Researcher: The target is the C-deglycosylation enzyme beta subunit from the Bacteroidota/Chlorobiota group.

Target sequence: MFEKYMIVENDAENIIENGKVTAFKFGARLPYYRGIALSLVEDIVIKVDGEDVPRETIKFSAHGNTYTLKEMETETEDRWNMGEVAYITVEKEGGLPKGEHKVFMLLNMRIAYLPFPSIRKSEKTVAIA

Starting minibinder sequence: SRKELLRRLKEKKKNLREIGEKEEDYKQNREEFGDDFTEGFIKIAQEDMAVIRIMIEMIKELL

This is the structural model for those sequences.
Amino acid sequence: MFEKYMIVENDAENIIENGKVTAFKFGARLPYYRGIALSLVEDIVIKVDGEDVPRETIKFSAHGNTYTLKEMETETEDRWNMGEVAYITVEKEGGLPKGEHKVFMLLNMRIAYLPFPSIRKSEKTVAIA
Amino acid sequence: SRKELLRRLKEKKKNLREIGEKEEDYKQNREEFGDDFTEGFIKIAQEDMAVIRIMIEMIKELL
């Protein structure tokens, strides 16, 4: 349903630092009808081509700020807004090979008026140029 | 207690109304957001409202 929009089509690329590829990133949309504070994003789970991405290598970027998942746990002032594209960066030496890759993302969100977390999952093929 | 249950009932009814207002906002702004995004947000809102309706019924049964 909305899950097909969680991973932004054609918005993935390798990240170059000091002439070396050190990471890759892709765009992500909040799969919810209202914005949430970053501390309410309880978890982000990423798989690439069926392989788990270590949690400590994941970073979230929005509004000119970049956070580790650990840092997000206490970030109550910055938000992921409804419909807003944020970026998920995975630190990985060499990034991803050029070509198509299958990216899976699970978002675990805490919603105050629900008795359980809101969990949304998506899998999409992205292209690295 | 009955007093606490009534307080929770009032709170859940308020949550339900607020989500319904968001749903209506998306319906009225469909042309701005496009059909696909609008339908996605509406479906998620309806899912949450259904859960809250169940919670309301559970509270009513305890009263």
């Amino acid at each position: 349903m909305f899950e097909k929009y969680m991973i932004v089509e054609n918005d993935a690329e390798n990240i170059i630092e000091n002439g070396k590829v050190t990471a890759f990133k892709f765009g992500a949309r909040l799969p919810y009808y209202r914005g949430i504070a970053l501390s309410l994003v309880e978890d982000i789970v990423i798989k690439v081509d069926g392989e788990d991405v270590p949690r400590e290598t994941i970073k979230f970027s929005a509004h000119g700020n970049t956070y580790t998942l650990k840092e997000m746990e206490t970030e109550t002032e910055d938000r992921w807004n409804m419909g807003e594209v944020a970026y998920i960066t995975v630190e990985k030496e060499g990034g991803l090979p050029k070509g198509e890759h299958k990216v899976f993302m699970l978002l675990n969100m805490r919603i105050a008026y629900l008795p359980f977390p809101s969990i949304r999952k998506s899998e999409k093929t992205v292209a690295i140029a | 207690s009955r007093k606490e249950l009534l307080r929770r009932l009032k709170e859940k009814k308020k949550n339900l109304r607020e989500i319904g207002e968001k749903e209506e906002d998306y319906k009225q702004n469909r042309e701005e957001f496009g059909d696909d995004f609008t339908e996605g947000f509406i479906k998620i809102a309806q899912e949450d409202m259904a859960v809250i309706r169940i919670m309301i019924e559970m509270i009513k049964e305890l009263l």

Modeller: All structures and outcomes here are computed predictions for the binding interface, not measurements.

Researcher: With the starting binder as the parent sequence, what does N15L do?

Modeller: It comes out behind in the prediction. N15, in the binder's first helix, rests against target Y113. The variant cannot be placed reliably, so what leucine does there is unclear.

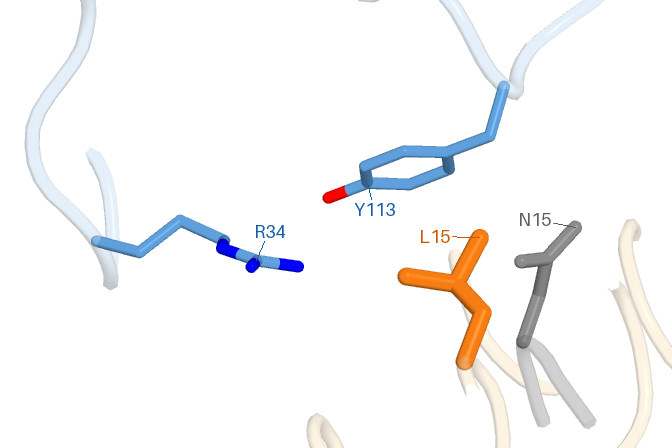
N15L beside target R34 and Y113, with the old side chain gray, the new one orange and target residues blue. The close-ups each come from a single predicted structure, whose polar contacts are dashed; the discussion ignores those that don't recur across predictions.

Researcher: What about K43I+I52T, in the second helix?

Modeller: The pair is predicted to be very damaging. In the parent sequence, K43 touches target M1 and I52 touches target Y113. The variant has no dependable pose, and neither change can be blamed alone.

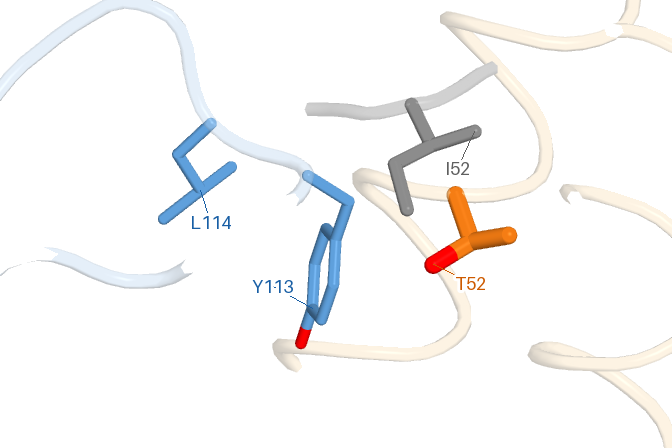
I52T with target Y113 and L114.

Researcher: How does I44E fare?

Modeller: It is less likely to bind, by the model. I44, in the second helix, lies against target Y32, Y33 and R120. The new contacts are uncertain, but a charged group may be a poor substitute for hydrophobic surface beside those rings.

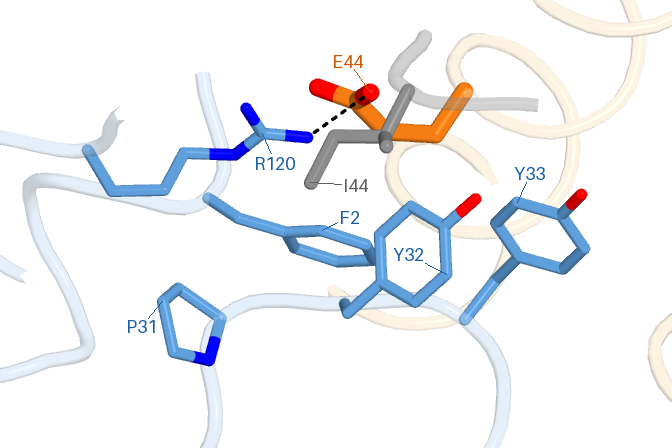
I44E among target Y32, Y33 and R120.

Researcher: And F41D+E47N?

Modeller: That variant falls far behind in the prediction. On the second helix, F41 nestles among target F2, Y32, Y33 and M82, while E47 forms a salt bridge with target R120. No reliable pose emerges, and losing the ring, the charge at 47 or both could be responsible.

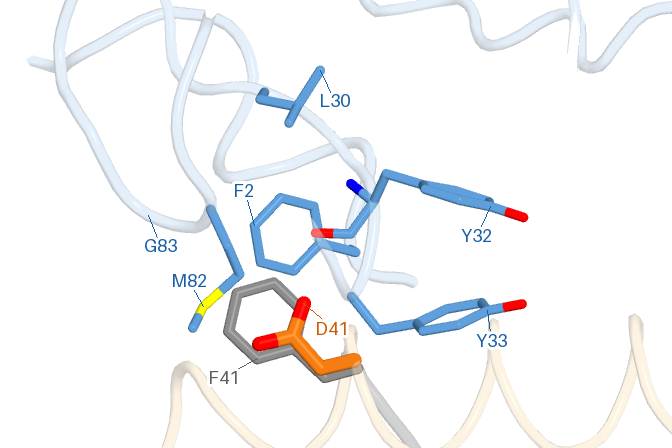
F41D laid onto the parent's pose, near target F2, Y32, Y33 and M82.

Researcher: What happens with I52Y?

Modeller: The model makes it much less likely to bind. A bulky ring replaces the isoleucine that meets target Y113. It may not fit, though the variant's placement is too uncertain to show a clash.

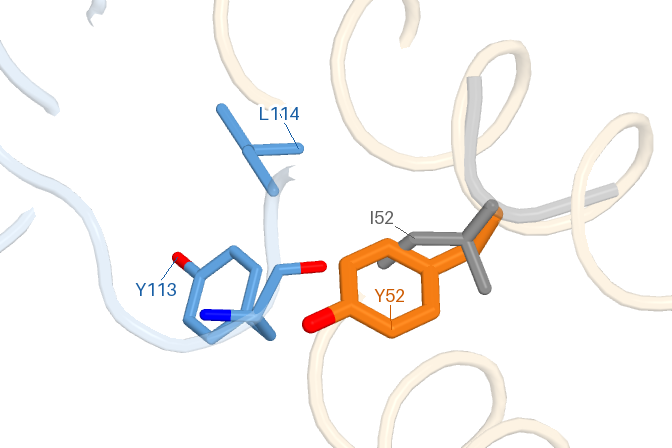
I52Y laid onto the parent's pose, beside target Y113 and L114.

Researcher: And D48W?

Modeller: It is predicted to be severely damaging. D48, midway along the second helix, hydrogen bonds to target Y32 and Y33 and touches L114. Tryptophan cannot accept hydrogen bonds as a carboxylate does and needs far more room. That is a plausible cause, with no trustworthy pose to confirm it.

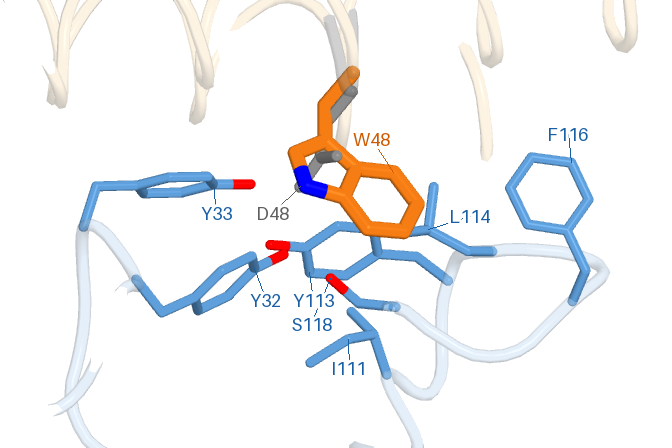
D48W laid onto the parent's pose, among target Y32, Y33 and L114.

Researcher: What does I44W do?

Modeller: It comes out behind in the prediction, without a settled pose. Neither glutamate nor tryptophan matches isoleucine against target Y32, Y33 and R120, which suggests a preference for a moderately sized hydrophobic side chain.

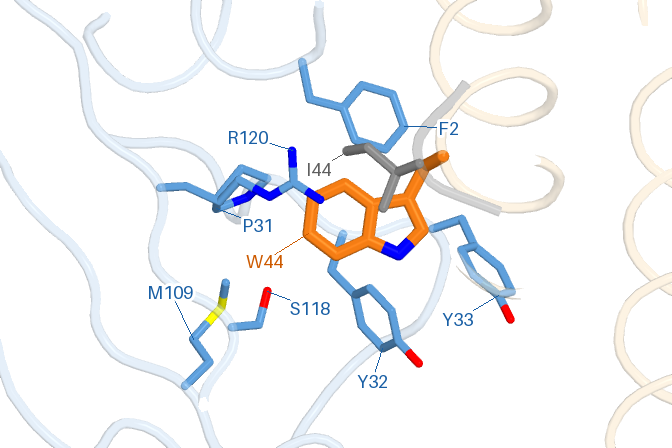
I44W with target P31, Y32, Y33 and R120.

Researcher: How about F37M?

Modeller: This change is predicted to be highly advantageous and enters the parent sequence. F37, early in the second helix, contacts target Y5 and R29. Methionine keeps both and also reaches target F2, perhaps because its flexible chain adapts to that surface. Binder D36 gains a salt bridge with target K4 as well.

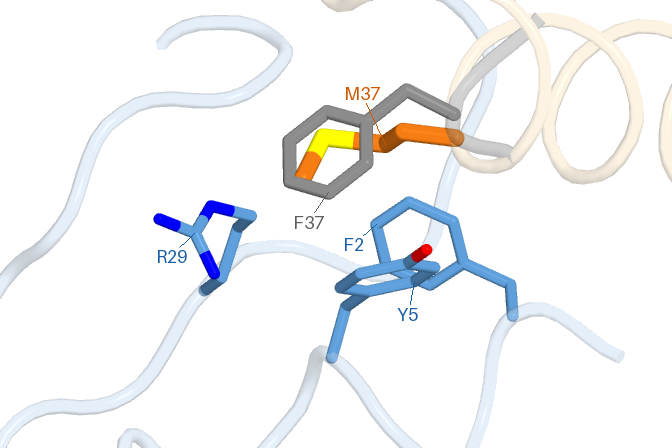
F37M beside target F2, Y5 and R29.

Researcher: What does F41W do on that background?

Modeller: It comes out ahead in the prediction and is carried forward. Tryptophan retains the contacts with target F2, Y32, Y33 and M82, adds G83, and hydrogen bonds to the backbone of L30 and Y32. A larger ring with a polar NH probably suits this mix of hydrophobic side chains and exposed backbone.

Nearby, binder K22 takes over from binder Y26 in bonding to the backbone of target Y33. Y26 loses its close fit against that residue, and binder F33 loses contact with target M82.

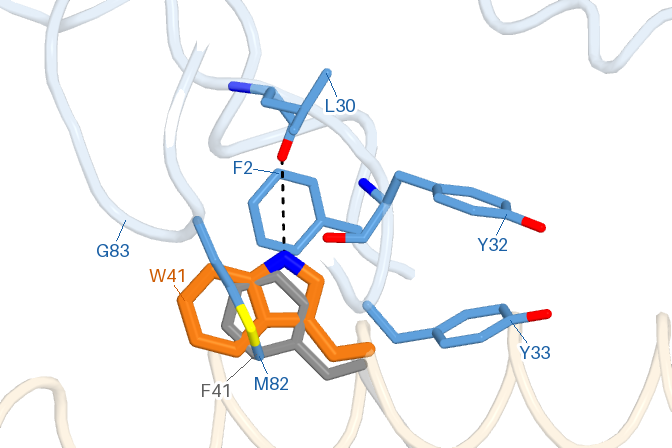
F41W among target F2, L30, Y32, Y33, M82 and G83.

Researcher: And M55W?

Modeller: Binding becomes much less likely, by the model. M55, late in the second helix, touches target P115, and tryptophan adds L114. Elsewhere, binder Y26 regains contacts with target Y33 and M82, including its backbone bond. But binder K12 and K22 lose their bonds to the backbone of target Y113 and Y33, and binder D36 loses its salt bridge. The extra bulk may shift how the binder sits.

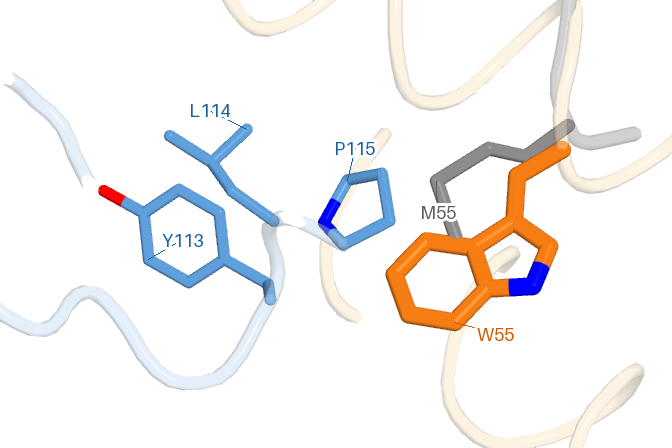
M55W near target Y113, L114 and P115.

Researcher: What about Y26L+K43E?

Modeller: Together they are predicted to be advantageous, and both join the parent sequence. In the first helix, Y26 only grazes target Y33 and M82, whereas leucine settles against M82. At 43, simple contact with target M1 becomes a hydrogen bond to its backbone. Either change could supply the gain, which comes despite binder K22 losing its bond to target Y33 and binder D36 losing its polar links to target K4 and Y5.

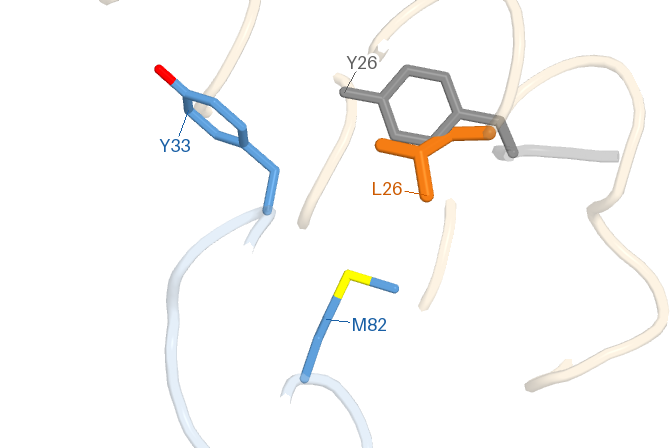
Y26L with target Y33 and M82.

Researcher: How does K22I+M37N compare?

Modeller: The prediction puts it behind. Isoleucine at 22, in the first helix, keeps lysine's contact with target Y33 and adds R34. Asparagine at 37 keeps target Y5 but loses F2 and R29, while binder D36 regains its bond to Y5. The shorter, polar residue at 37 may be the cost, though the pair does not isolate it.

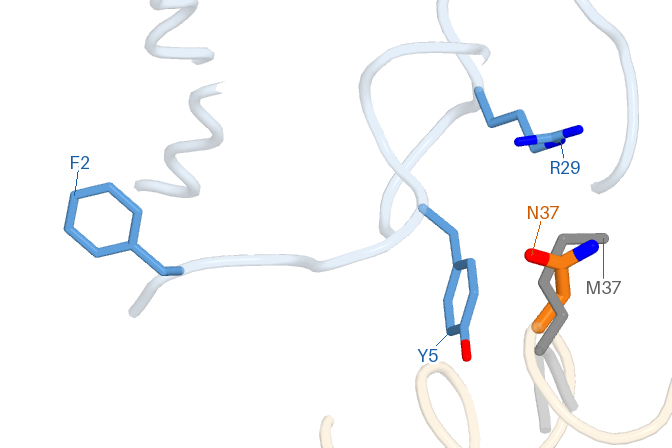
M37N beside target F2, Y5 and R29.

Researcher: What is the effect of L26W?

Modeller: It is predicted to be damaging. Tryptophan keeps leucine's contact with target M82 and adds a hydrogen bond to the backbone of target Y33, so the contacts do not explain the decline.

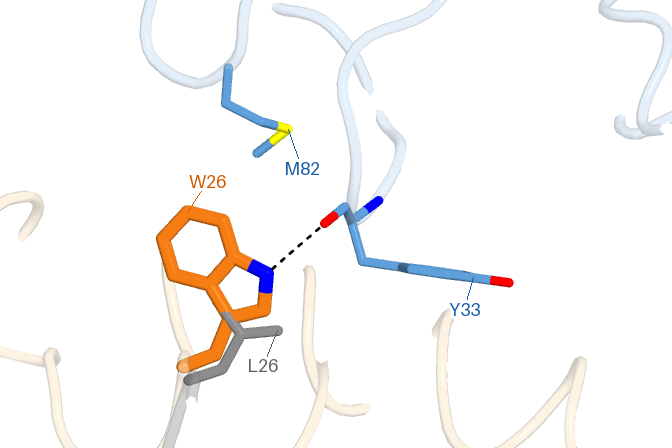
L26W near target Y33 and M82.

Researcher: And K22V?

Modeller: It is predicted to be tolerated, with no real gain, so the parent sequence keeps K22. Valine touches target Y33 as lysine does, although binder L26 slips away from target M82. The positive charge at 22 seems dispensable here.

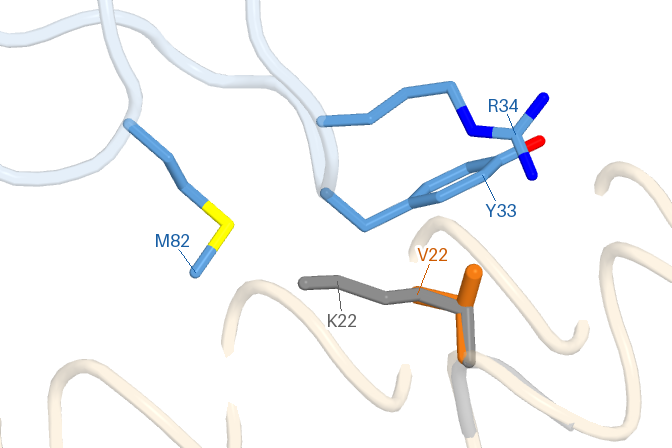
K22V with target Y33, R34 and M82.

Researcher: What if M37F restores the original residue?

Modeller: It comes out about level in the prediction, and M37 stays. Phenylalanine now reaches target F2, Y5 and R29 just as methionine does, while binder L26 loses target M82. In the starting binder, phenylalanine misses F2, so methionine's earlier advantage apparently depends on the surrounding sequence.

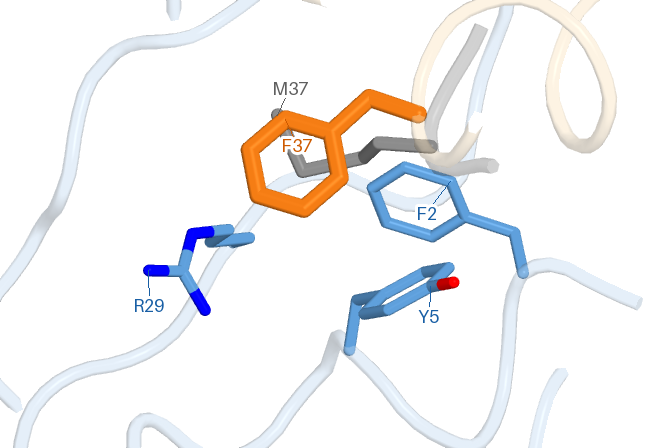
M37F beside target F2, Y5 and R29.

Researcher: How does L26F fare?

Modeller: By the model, it is less likely to bind. Phenylalanine touches target Y33 as well as M82, and binder D36 regains its hydrogen bond to target Y5. Those additions do not account for the result, but with tryptophan also behind, this position may disfavor large rings.

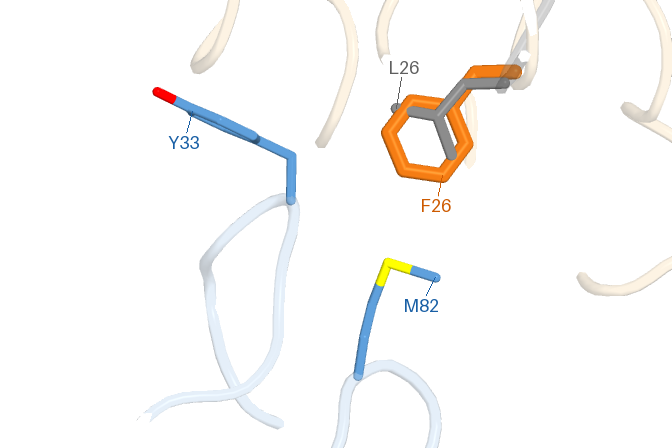
L26F with target Y33 and M82.

Researcher: And K22H+M37R?

Modeller: That pair lands far behind in the prediction. Histidine at 22 trades target Y33 for R34. Arginine at 37 preserves the contacts with target F2, Y5 and R29 but brings its positive charge close to R29. Repulsion is a reasonable suspect, although the histidine may contribute.

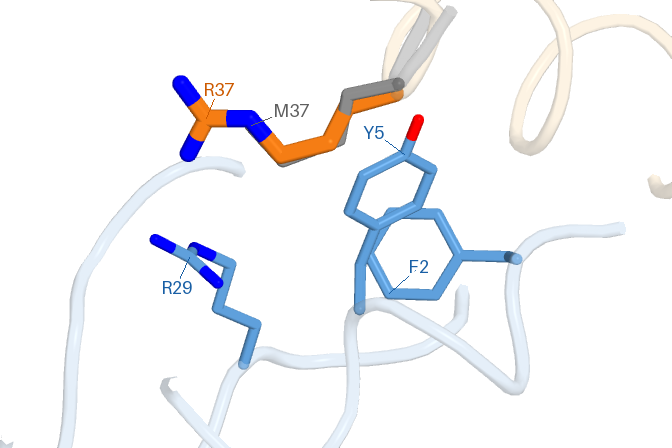
M37R near target F2, Y5 and R29.

Researcher: Which sequence is best overall?

Modeller: The one carrying Y26L+F37M+F41W+K43E. It comes out far ahead of the start in the prediction, with a confidently modelled interface.

Best sequence: SRKELLRRLKEKKKNLREIGEKEEDLKQNREEFGDDMTEGWIEIAQEDMAVIRIMIEMIKELL

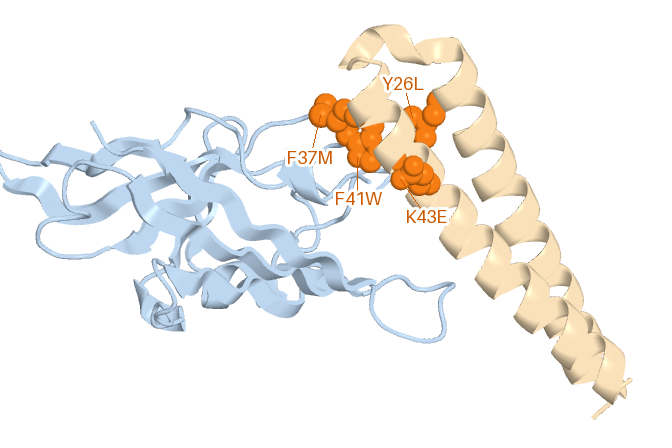
The whole final complex, with the target pale blue, the binder pale orange and side chains that differ from the start as orange spheres.

Researcher: What does this target want from a binder?

Modeller: The predictions favor an interface carried mainly by the second helix, around target Y32 and Y33. There the preferred binder residues are tryptophan at 41, combining a broad ring with hydrogen bonding to the target backbone, a medium hydrophobic residue such as isoleucine at 44, and a small hydrogen bond acceptor, aspartate, at 48.

On one side, they favor a hydrophobic residue at 37 that reaches target F2, Y5 and R29, and leucine over an aromatic ring at 26, beside target M82. Glutamates at 43 and 47 engage target M1 and R120, though no single change establishes their value. On the other side, binder V51, I52 and M55 cover the target loop from Y113 to F116, with binder K12, N15 and I19 also meeting Y113. Position 22 accepts lysine or valine.

The predictions argue against large rings at 26, 44, 48, 52 and 55, glutamate at 44 and leucine at 15. Less directly, from paired changes, they disfavor aspartate at 41, threonine at 52, and asparagine or arginine at 37. Added contacts alone are a poor guide, since several variants gain them and still fall behind.